Engineer: The target comes from a Bacteroidota two-component transcriptional regulator of the LuxR family: MKRIIIADDHSFIRLGIIQILKDEYPTVEITEVGDGESLIKTVIQQDFDLVITDLEMPGRSGLDALVQIKLIKPSLPVLVLSIYTEELYAVRVLKAGASG

The starting nanobody is: QVQLQESGGGLVQPGGSLRLSCAASGRIFGVRTASWFRQAPGKEREFVATAFVSDGITFYADSVQGRFTVSRDNAKNTVYLQMNSLKPEDTAVYYCAIVRGYTPFRADVYWGQGTQVTVSS

In silico complex, binder last:
């Protein structure tokens, strides 16, 4: 059973991703959060197989959440959904667990 | 070459309190987070608490929520962990960690040497 947490403040994109995941993993357990603070709290409290996050969320940025998650749970894969401008930050997709 | 040094560990009875400190040997610029981890013998290092420098928001492991408080003195560049209502399962070597940097791919993590906390009846 896969346990996935999705952090994004745009419900349309999130619904599309959730449908793809359910088609691939019919028994997947999906937890949804809308901001970086909620993402960090939930990852601290529960075990997941994958984090999917947008970097641009209200409140605490997804980048701050990503850095903290990798410190707290270094083996937890994180998939980043958005690209920020290169003049401020460069973020690359971290290890995806099931690349074929 | 910045080094982190923890202090304040020791032997305490269940229900007691300790205050850990973590001091840097020099200046660390661009600090994003200050965190505490712990490692009991034969176990993996586990997360205890984090404080974000930018807004002061804190996060705690469930096992310590409500009993431990992380804080930072910006003027002294010192990180603290106040531990109350200590339990035998809190026995571990406690490490502080400071993260600095601008991106997760270029973030530097500094670790302390550790301080022993022993809670025994």
């Amino acid at each position: 059973m896969k346990r996935i947490i999705i952090a994004d403040d745009h419900s349309f994109i999130r619904l599309g991703i959730i449908q793809i995941l359910k088609d691939e993993y019919p028994t997947v357990e999906i937890t949804e959060v809308g901001d970086g603070e909620s993402l960090i709290k939930t990852v601290i409290q529960q075990d997941f197989d994958l984090v999917i996050t947008d970097l641009e969320m209200p409140g605490r940025s997804g980048l701050d959440a990503l850095v903290q998650i990798k410190l707290i749970k270094p083996s937890l894969p994180v998939l980043v959904l958005s690209i920020y401008t290169e003049e401020l930050y460069a973020v690359r997709v971290l290890k995806a667990g099931a690349s074929g | 070459q910045v080094q982190l040094q923890e202090s304040g560990g020791g032997l305490v009875q269940p229900g007691g309190s300790l205050r850990l400190s973590c001091a840097a040997s020099g200046r660390i610029f661009g600090v994003r987070t200050a965190s505490w981890f712990r490692q009991a013998p034969g176990k993996e290092r586990e997360f205890v608490a984090t404080a974000f420098v930018s807004d002061g928001i804190t996060f705690y492991a469930d096992s310590v929520q409500g009993r431990f408080t992380v804080s930072r003195d910006n003027a002294k560049n010192t990180v603290y962990l106040q531990m109350n209502s200590l339990k035998p399962e809190d026995t571990a070597v406690y490490y502080c960690a400071i993260v600095r940097g601008y991106t997760p791919f270029r973030a530097d993590v500094y670790w302390g040497q550790g301080t022993q906390v022993t809670v025994s009846s």

How does it sit?

Analyst: Every structure and outcome here is computed, with no experimental check. Numbering runs sequentially along each chain. The nanobody lies across a mostly helical surface. Its framework F37, F47 and W111 cover a hydrophobic patch of target I44, L71 and I72. In CDR2, F52 and F59 flank target I40, and T50 hydrogen-bonds to target Q68. Binder R32 and D55 form salt bridges with target D64 and R60, respectively.

Engineer: Binder T50 bonds to target Q68, and F52 rests against target I40, R60, D64 and Q68. What would you expect T50N with F52R to do to binding?

Analyst: Probably weaken it greatly. No reliable pose emerges. Arginine may be unwelcome beside target R60, though either replacement could be responsible.

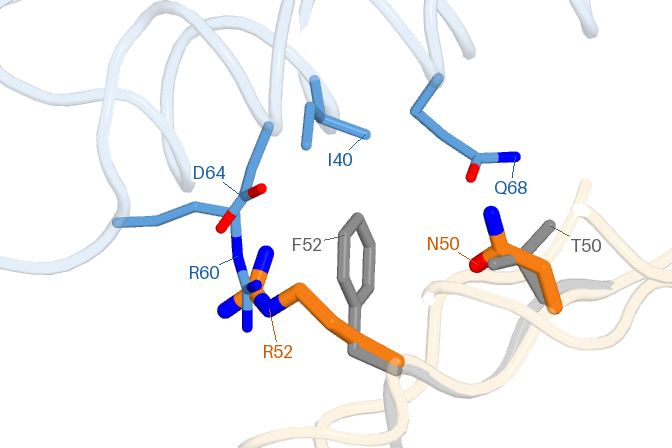
F52R and T50N on the parent's pose near target I40, R60, D64 and Q68, with old side chains gray, new ones orange and target residues blue. Here and below, any dashes link polar atoms that lie close in one sampled model; the description keeps to bonds found in a majority of the models.

Engineer: D55 pairs with target R60, and F59 lies across target E37, I40, K41 and I44. Do D55Y and F59A weaken or strengthen the grip?

Analyst: They weaken it sharply in the prediction, leaving the pose uncertain. Losing both a charge pair and a broad ring plausibly costs too much.

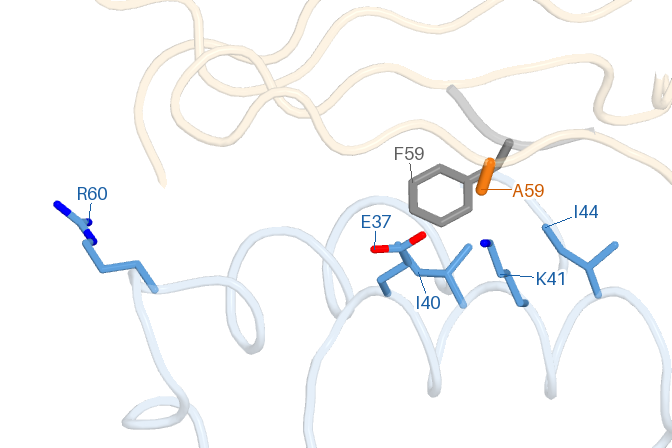
F59A near target E37, I40, K41, I44 and R60.

Engineer: P104 in CDR3 grazes target L63 and L66. Is P104I, with T50K at the Q68 contact, harmful or helpful?

Analyst: Very harmful, the prediction says, with no trustworthy pose. Lysine may be too long for threonine's space, and isoleucine's own effect is hidden.

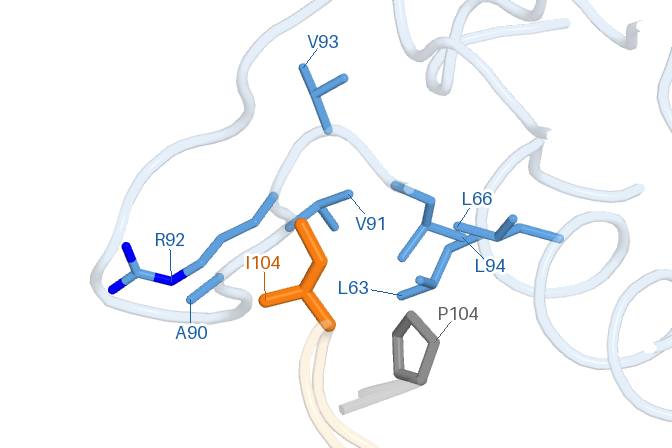
P104I on the parent's pose near target L63, L66 and A90 to L94.

Engineer: T33 and T50 touch target Q68, S35 brushes Q68 and L71, and D55 pairs with R60. What do you expect from T33R, S35N, T50R and D55V?

Analyst: Probably much weaker binding. The mutant finds no convincing placement. Two arginines could crowd target Q68, while valine cannot keep the salt bridge.

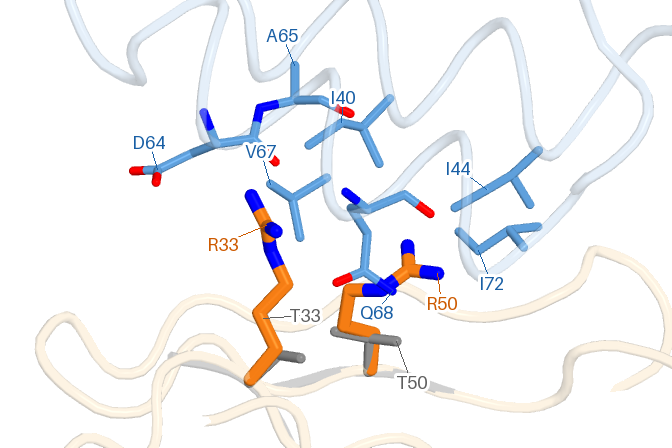
T33R and T50R on the parent's pose near target I40, I44, D64, V67, Q68 and I72.

Engineer: V53 has no lasting target contact, and P104 only skims target L63 and L66. How do V53W and P104V affect the grip?

Analyst: They are predicted to strengthen it, so this mutant becomes the parent sequence. V104 packs against target L55, while W53 makes no steady contact. The added hydrophobic packing is a plausible cause, though the replacements are not separated.

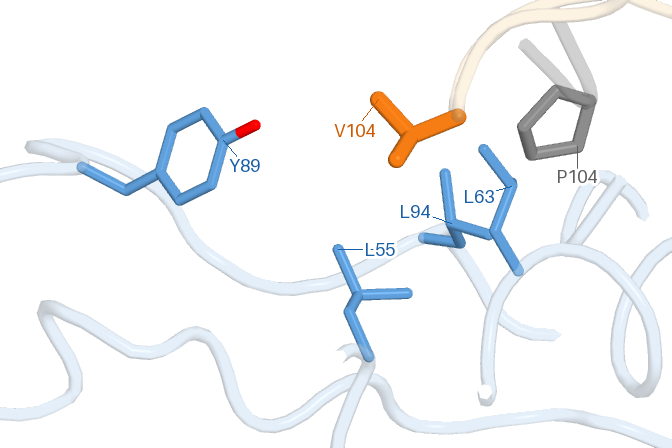
P104V near target L55, L63, Y89 and L94, with the old binder laid onto the new pose.

Engineer: Neither S54 nor G101 touches the target consistently. Are S54D and G101D harmful or helpful?

Analyst: Helpful, by the prediction, and both are kept. D54 joins D55 in pairing with target R60, which may outweigh its closeness to the like-charged target D64. D101 gains no regular partner.

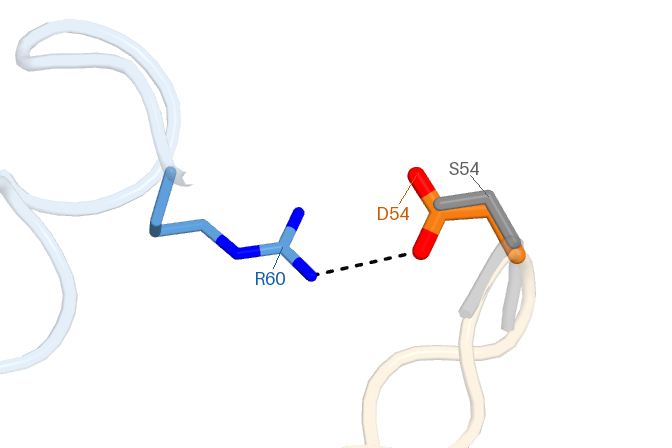
S54D beside target R60.

Engineer: I57 leans on target E37, while I28, V31 and A34 lack steady contacts. What should I28T, V31I, A34G and I57T do?

Analyst: Probably strengthen binding, and all four enter the parent sequence. T57 only brushes target E37 and R60, and the other three still have no steady contact. Threonine may suit that charged edge better, but the contacts do not explain the gain.

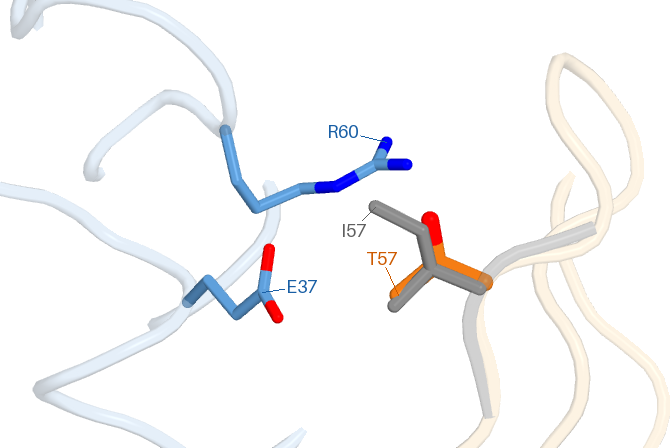
I57T near target E37 and R60.

Engineer: In this parent, Y102 covers target L63, D64 and V67 and hydrogen-bonds to D64. T50 still bonds to Q68. Do T50S and Y102S weaken or strengthen the grip?

Analyst: They weaken the modelled grip, so the parent stays. S50 keeps its bond and S35 adds one to target Q68, but S102 loses contact and F52 slips off Q68. The missing tyrosine ring seems the likelier cost.

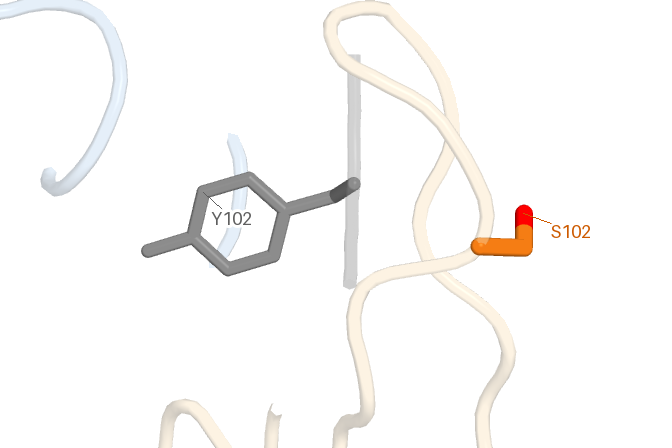
Y102S, with the old binder laid onto the new pose.

Engineer: R32 pairs with target D64, F52 and F59 flank I40, and Y102 bonds to D64. Are R32P, F52Y, F59M and Y102F harmful or helpful?

Analyst: Severely harmful, as computed, with no dependable pose. Proline lacks the charge and phenylalanine the hydroxyl that engage target D64, which may matter, but the blame cannot be divided.

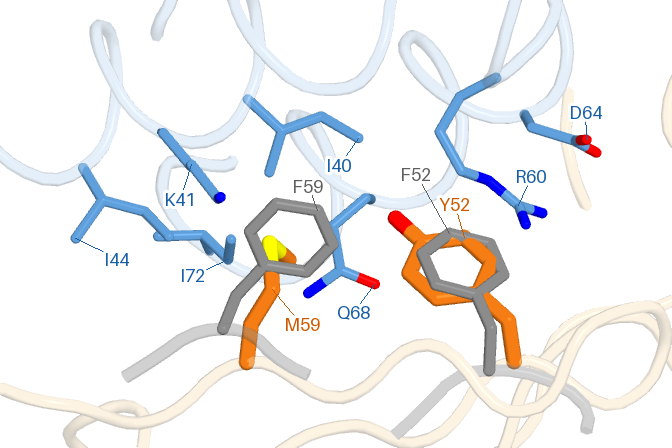
F52Y and F59M near target I40, K41, I44, R60, D64, Q68 and I72.

Engineer: S35 lightly touches target Q68 and L71, and F59 spans E37 to I44. What would you expect of S35Y and F59Y?

Analyst: Probably far weaker binding. The pose shifts: Y35 bonds to target Q68 and packs against L71 and I72, while Y59 moves to K41, I44 and Q45. Binder T50 loses its hydrogen bond, F37 leaves target I72, and R32 approaches the like-charged target R60. The added bulk seems to displace established contacts.

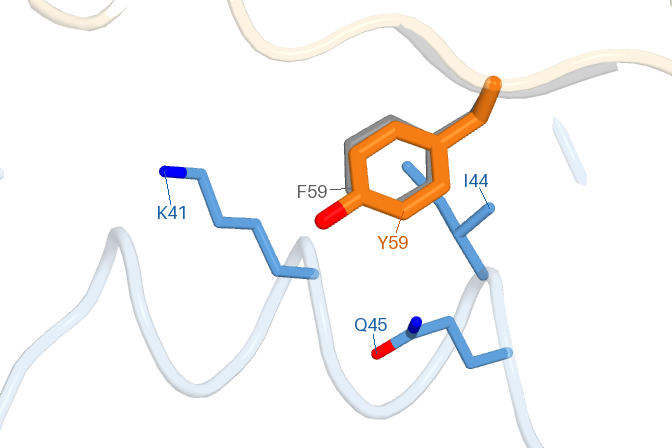
F59Y near target K41, I44 and Q45, with the old binder laid onto the new pose.

Engineer: D54 pairs with target R60, and Y102 covers L63, D64 and V67. What do D54H and Y102G do to the grip?

Analyst: They weaken it greatly in the prediction. Neither new residue holds a contact, and a new bond from T57 to target R60 apparently cannot make up for that.

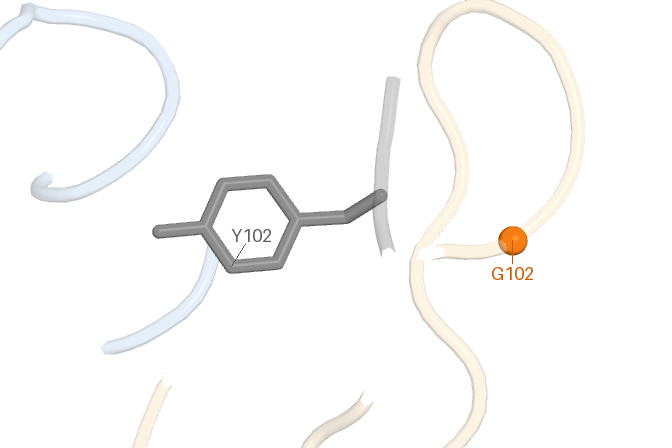
Y102G, with the old binder laid onto the new pose.

Engineer: F52 sits among target I40, R60, D64 and Q68, and V104 meets L55. Are F52G and V104G harmful or helpful?

Analyst: Very harmful, apparently, as the prediction settles on no pose. Glycines remove both packing side chains and may loosen the loops.

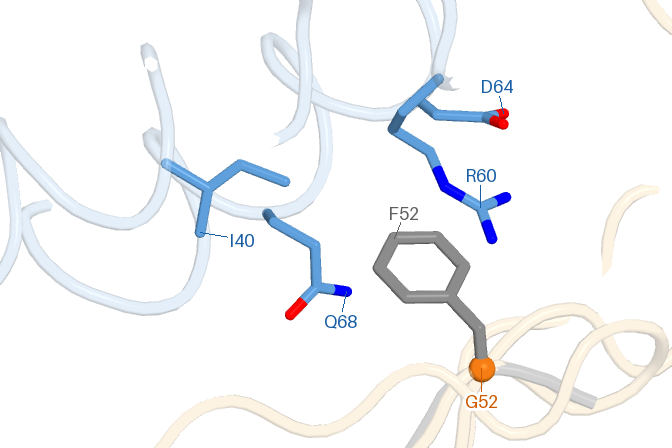
F52G on the parent's pose near target I40, R60, D64 and Q68.

Engineer: V99 grazes target V67 and L71, V109 grazes L71, and F59 and Y102 make their broad contacts. What should F59Y, V99P, Y102Q and V109L do?

Analyst: Probably weaken binding drastically. The placement is unreliable. Glutamine lacks tyrosine's flat face and proline could distort CDR3, but no single cause is established.

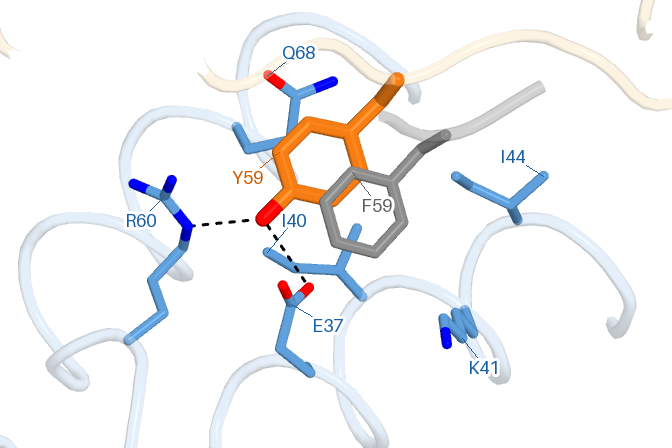
F59Y near target E37, I40, K41, I44, R60 and Q68.

Engineer: With F59 on target E37, I40, K41 and I44, and V109 just reaching L71, do F59E and V109L weaken or strengthen the grip?

Analyst: They weaken the computed grip considerably. L109 packs against target L71, and E59 still touches I40, K41 and I44, but its charge lies near E37. Binder F52 also leaves target D64. Repulsion and the lost ring may outweigh the new packing.

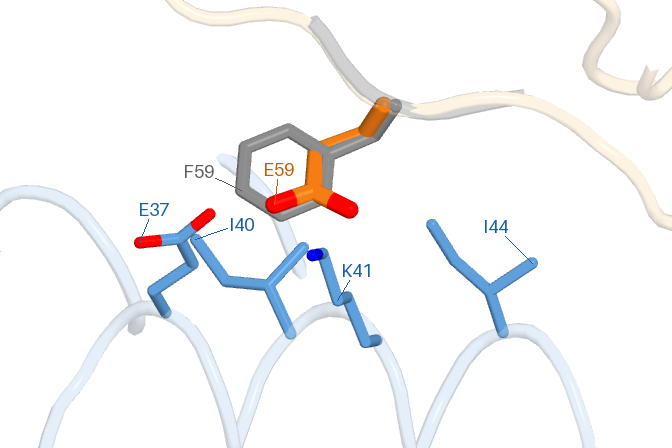
F59E near target E37, I40, K41 and I44.

Engineer: T57 skims target E37 and R60, and Y102 both packs against and bonds to D64. Are T57N and Y102I harmful or helpful?

Analyst: Strongly harmful, in the model. The pose shifts, and N57 bonds to target E37, but I102 makes no stable contact and F52 leaves Q68. Hydrophobicity alone seems insufficient at position 102.

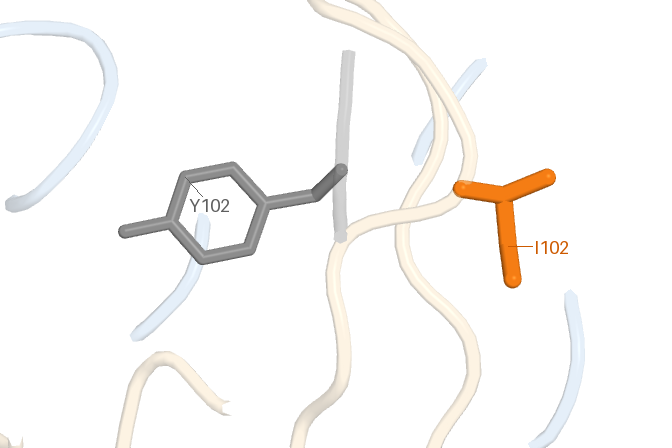
Y102I, with the old binder laid onto the new pose.

Engineer: F52 and F59 flank target I40, D54 pairs with R60, and V99 brushes V67 and L71. What do you expect from F52L, D54T, F59S and V99T?

Analyst: Probably a large loss of binding. No credible pose remains, perhaps because two rings and a salt bridge go together.

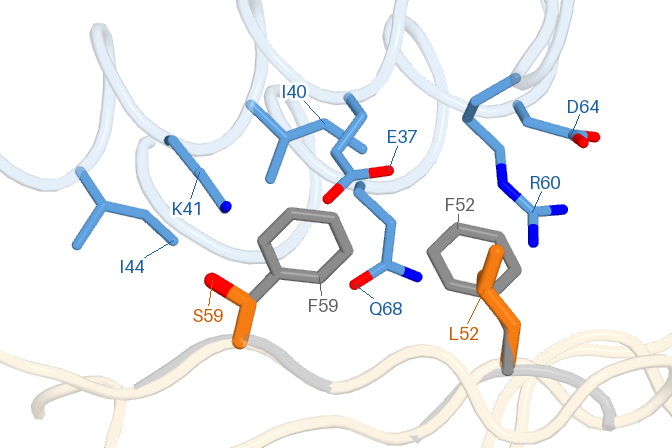
F52L and F59S on the parent's pose near target E37, I40, K41, I44, R60, D64 and Q68.

Engineer: R32 and Y102 engage target D64, while F52 and F59 share I40. How do R32K, F52W, F59M and Y102W affect the grip?

Analyst: They are predicted to weaken it greatly. W102 preserves tyrosine's contacts, hydrogen bond included. However, K32 loses the salt bridge, W52 misses target I40, and M59 misses K41 and I44. Similar chemistry evidently need not give the same fit.

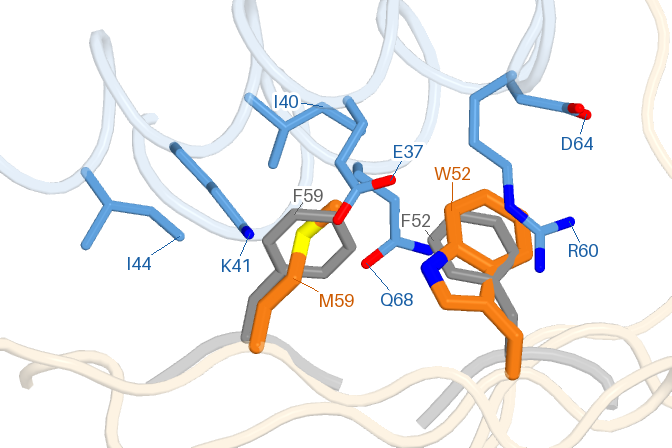
F52W and F59M near target E37, I40, K41, I44, R60, D64 and Q68.

Engineer: Which design is best overall?

Analyst: The parent sequence carrying I28T, V31I, A34G, V53W, S54D, I57T, G101D and P104V. It is predicted to bind far better than the start, with a confident interface: QVQLQESGGGLVQPGGSLRLSCAASGRTFGIRTGSWFRQAPGKEREFVATAFWDDGTTFYADSVQGRFTVSRDNAKNTVYLQMNSLKPEDTAVYYCAIVRDYTVFRADVYWGQGTQVTVSS

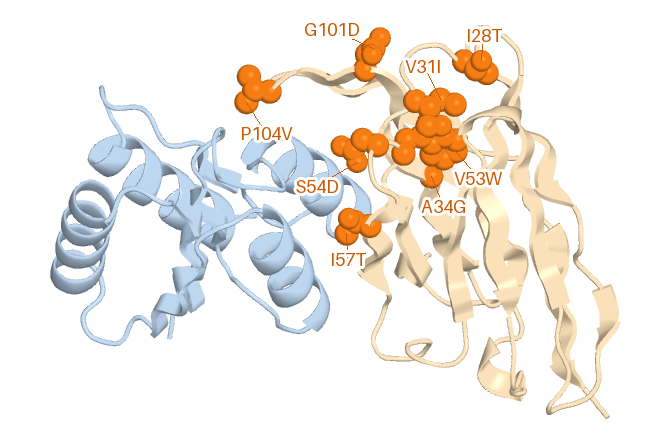
The final complex, with the target pale blue, the binder pale orange and side chains that differ from the start as orange spheres.

Engineer: What does this target want from a binder?

Analyst: The predictions favor phenylalanines at binder positions 52 and 59 around target I40, and tyrosine at 102 over target L63, D64 and V67. Framework F37, F47 and W111 cover the target's I44, L71 and I72, and V104 reaches its L55. Among polar contacts, they favor R32 opposite target D64, aspartates at 54 and 55 opposite target R60, and small hydroxyl side chains at 33 and 50 beside target Q68.

They argue against shrinking the aromatic side chains, crowding target Q68, or placing an acid at binder position 59 near target E37. Every mutant combines replacements, so each preference remains an inference.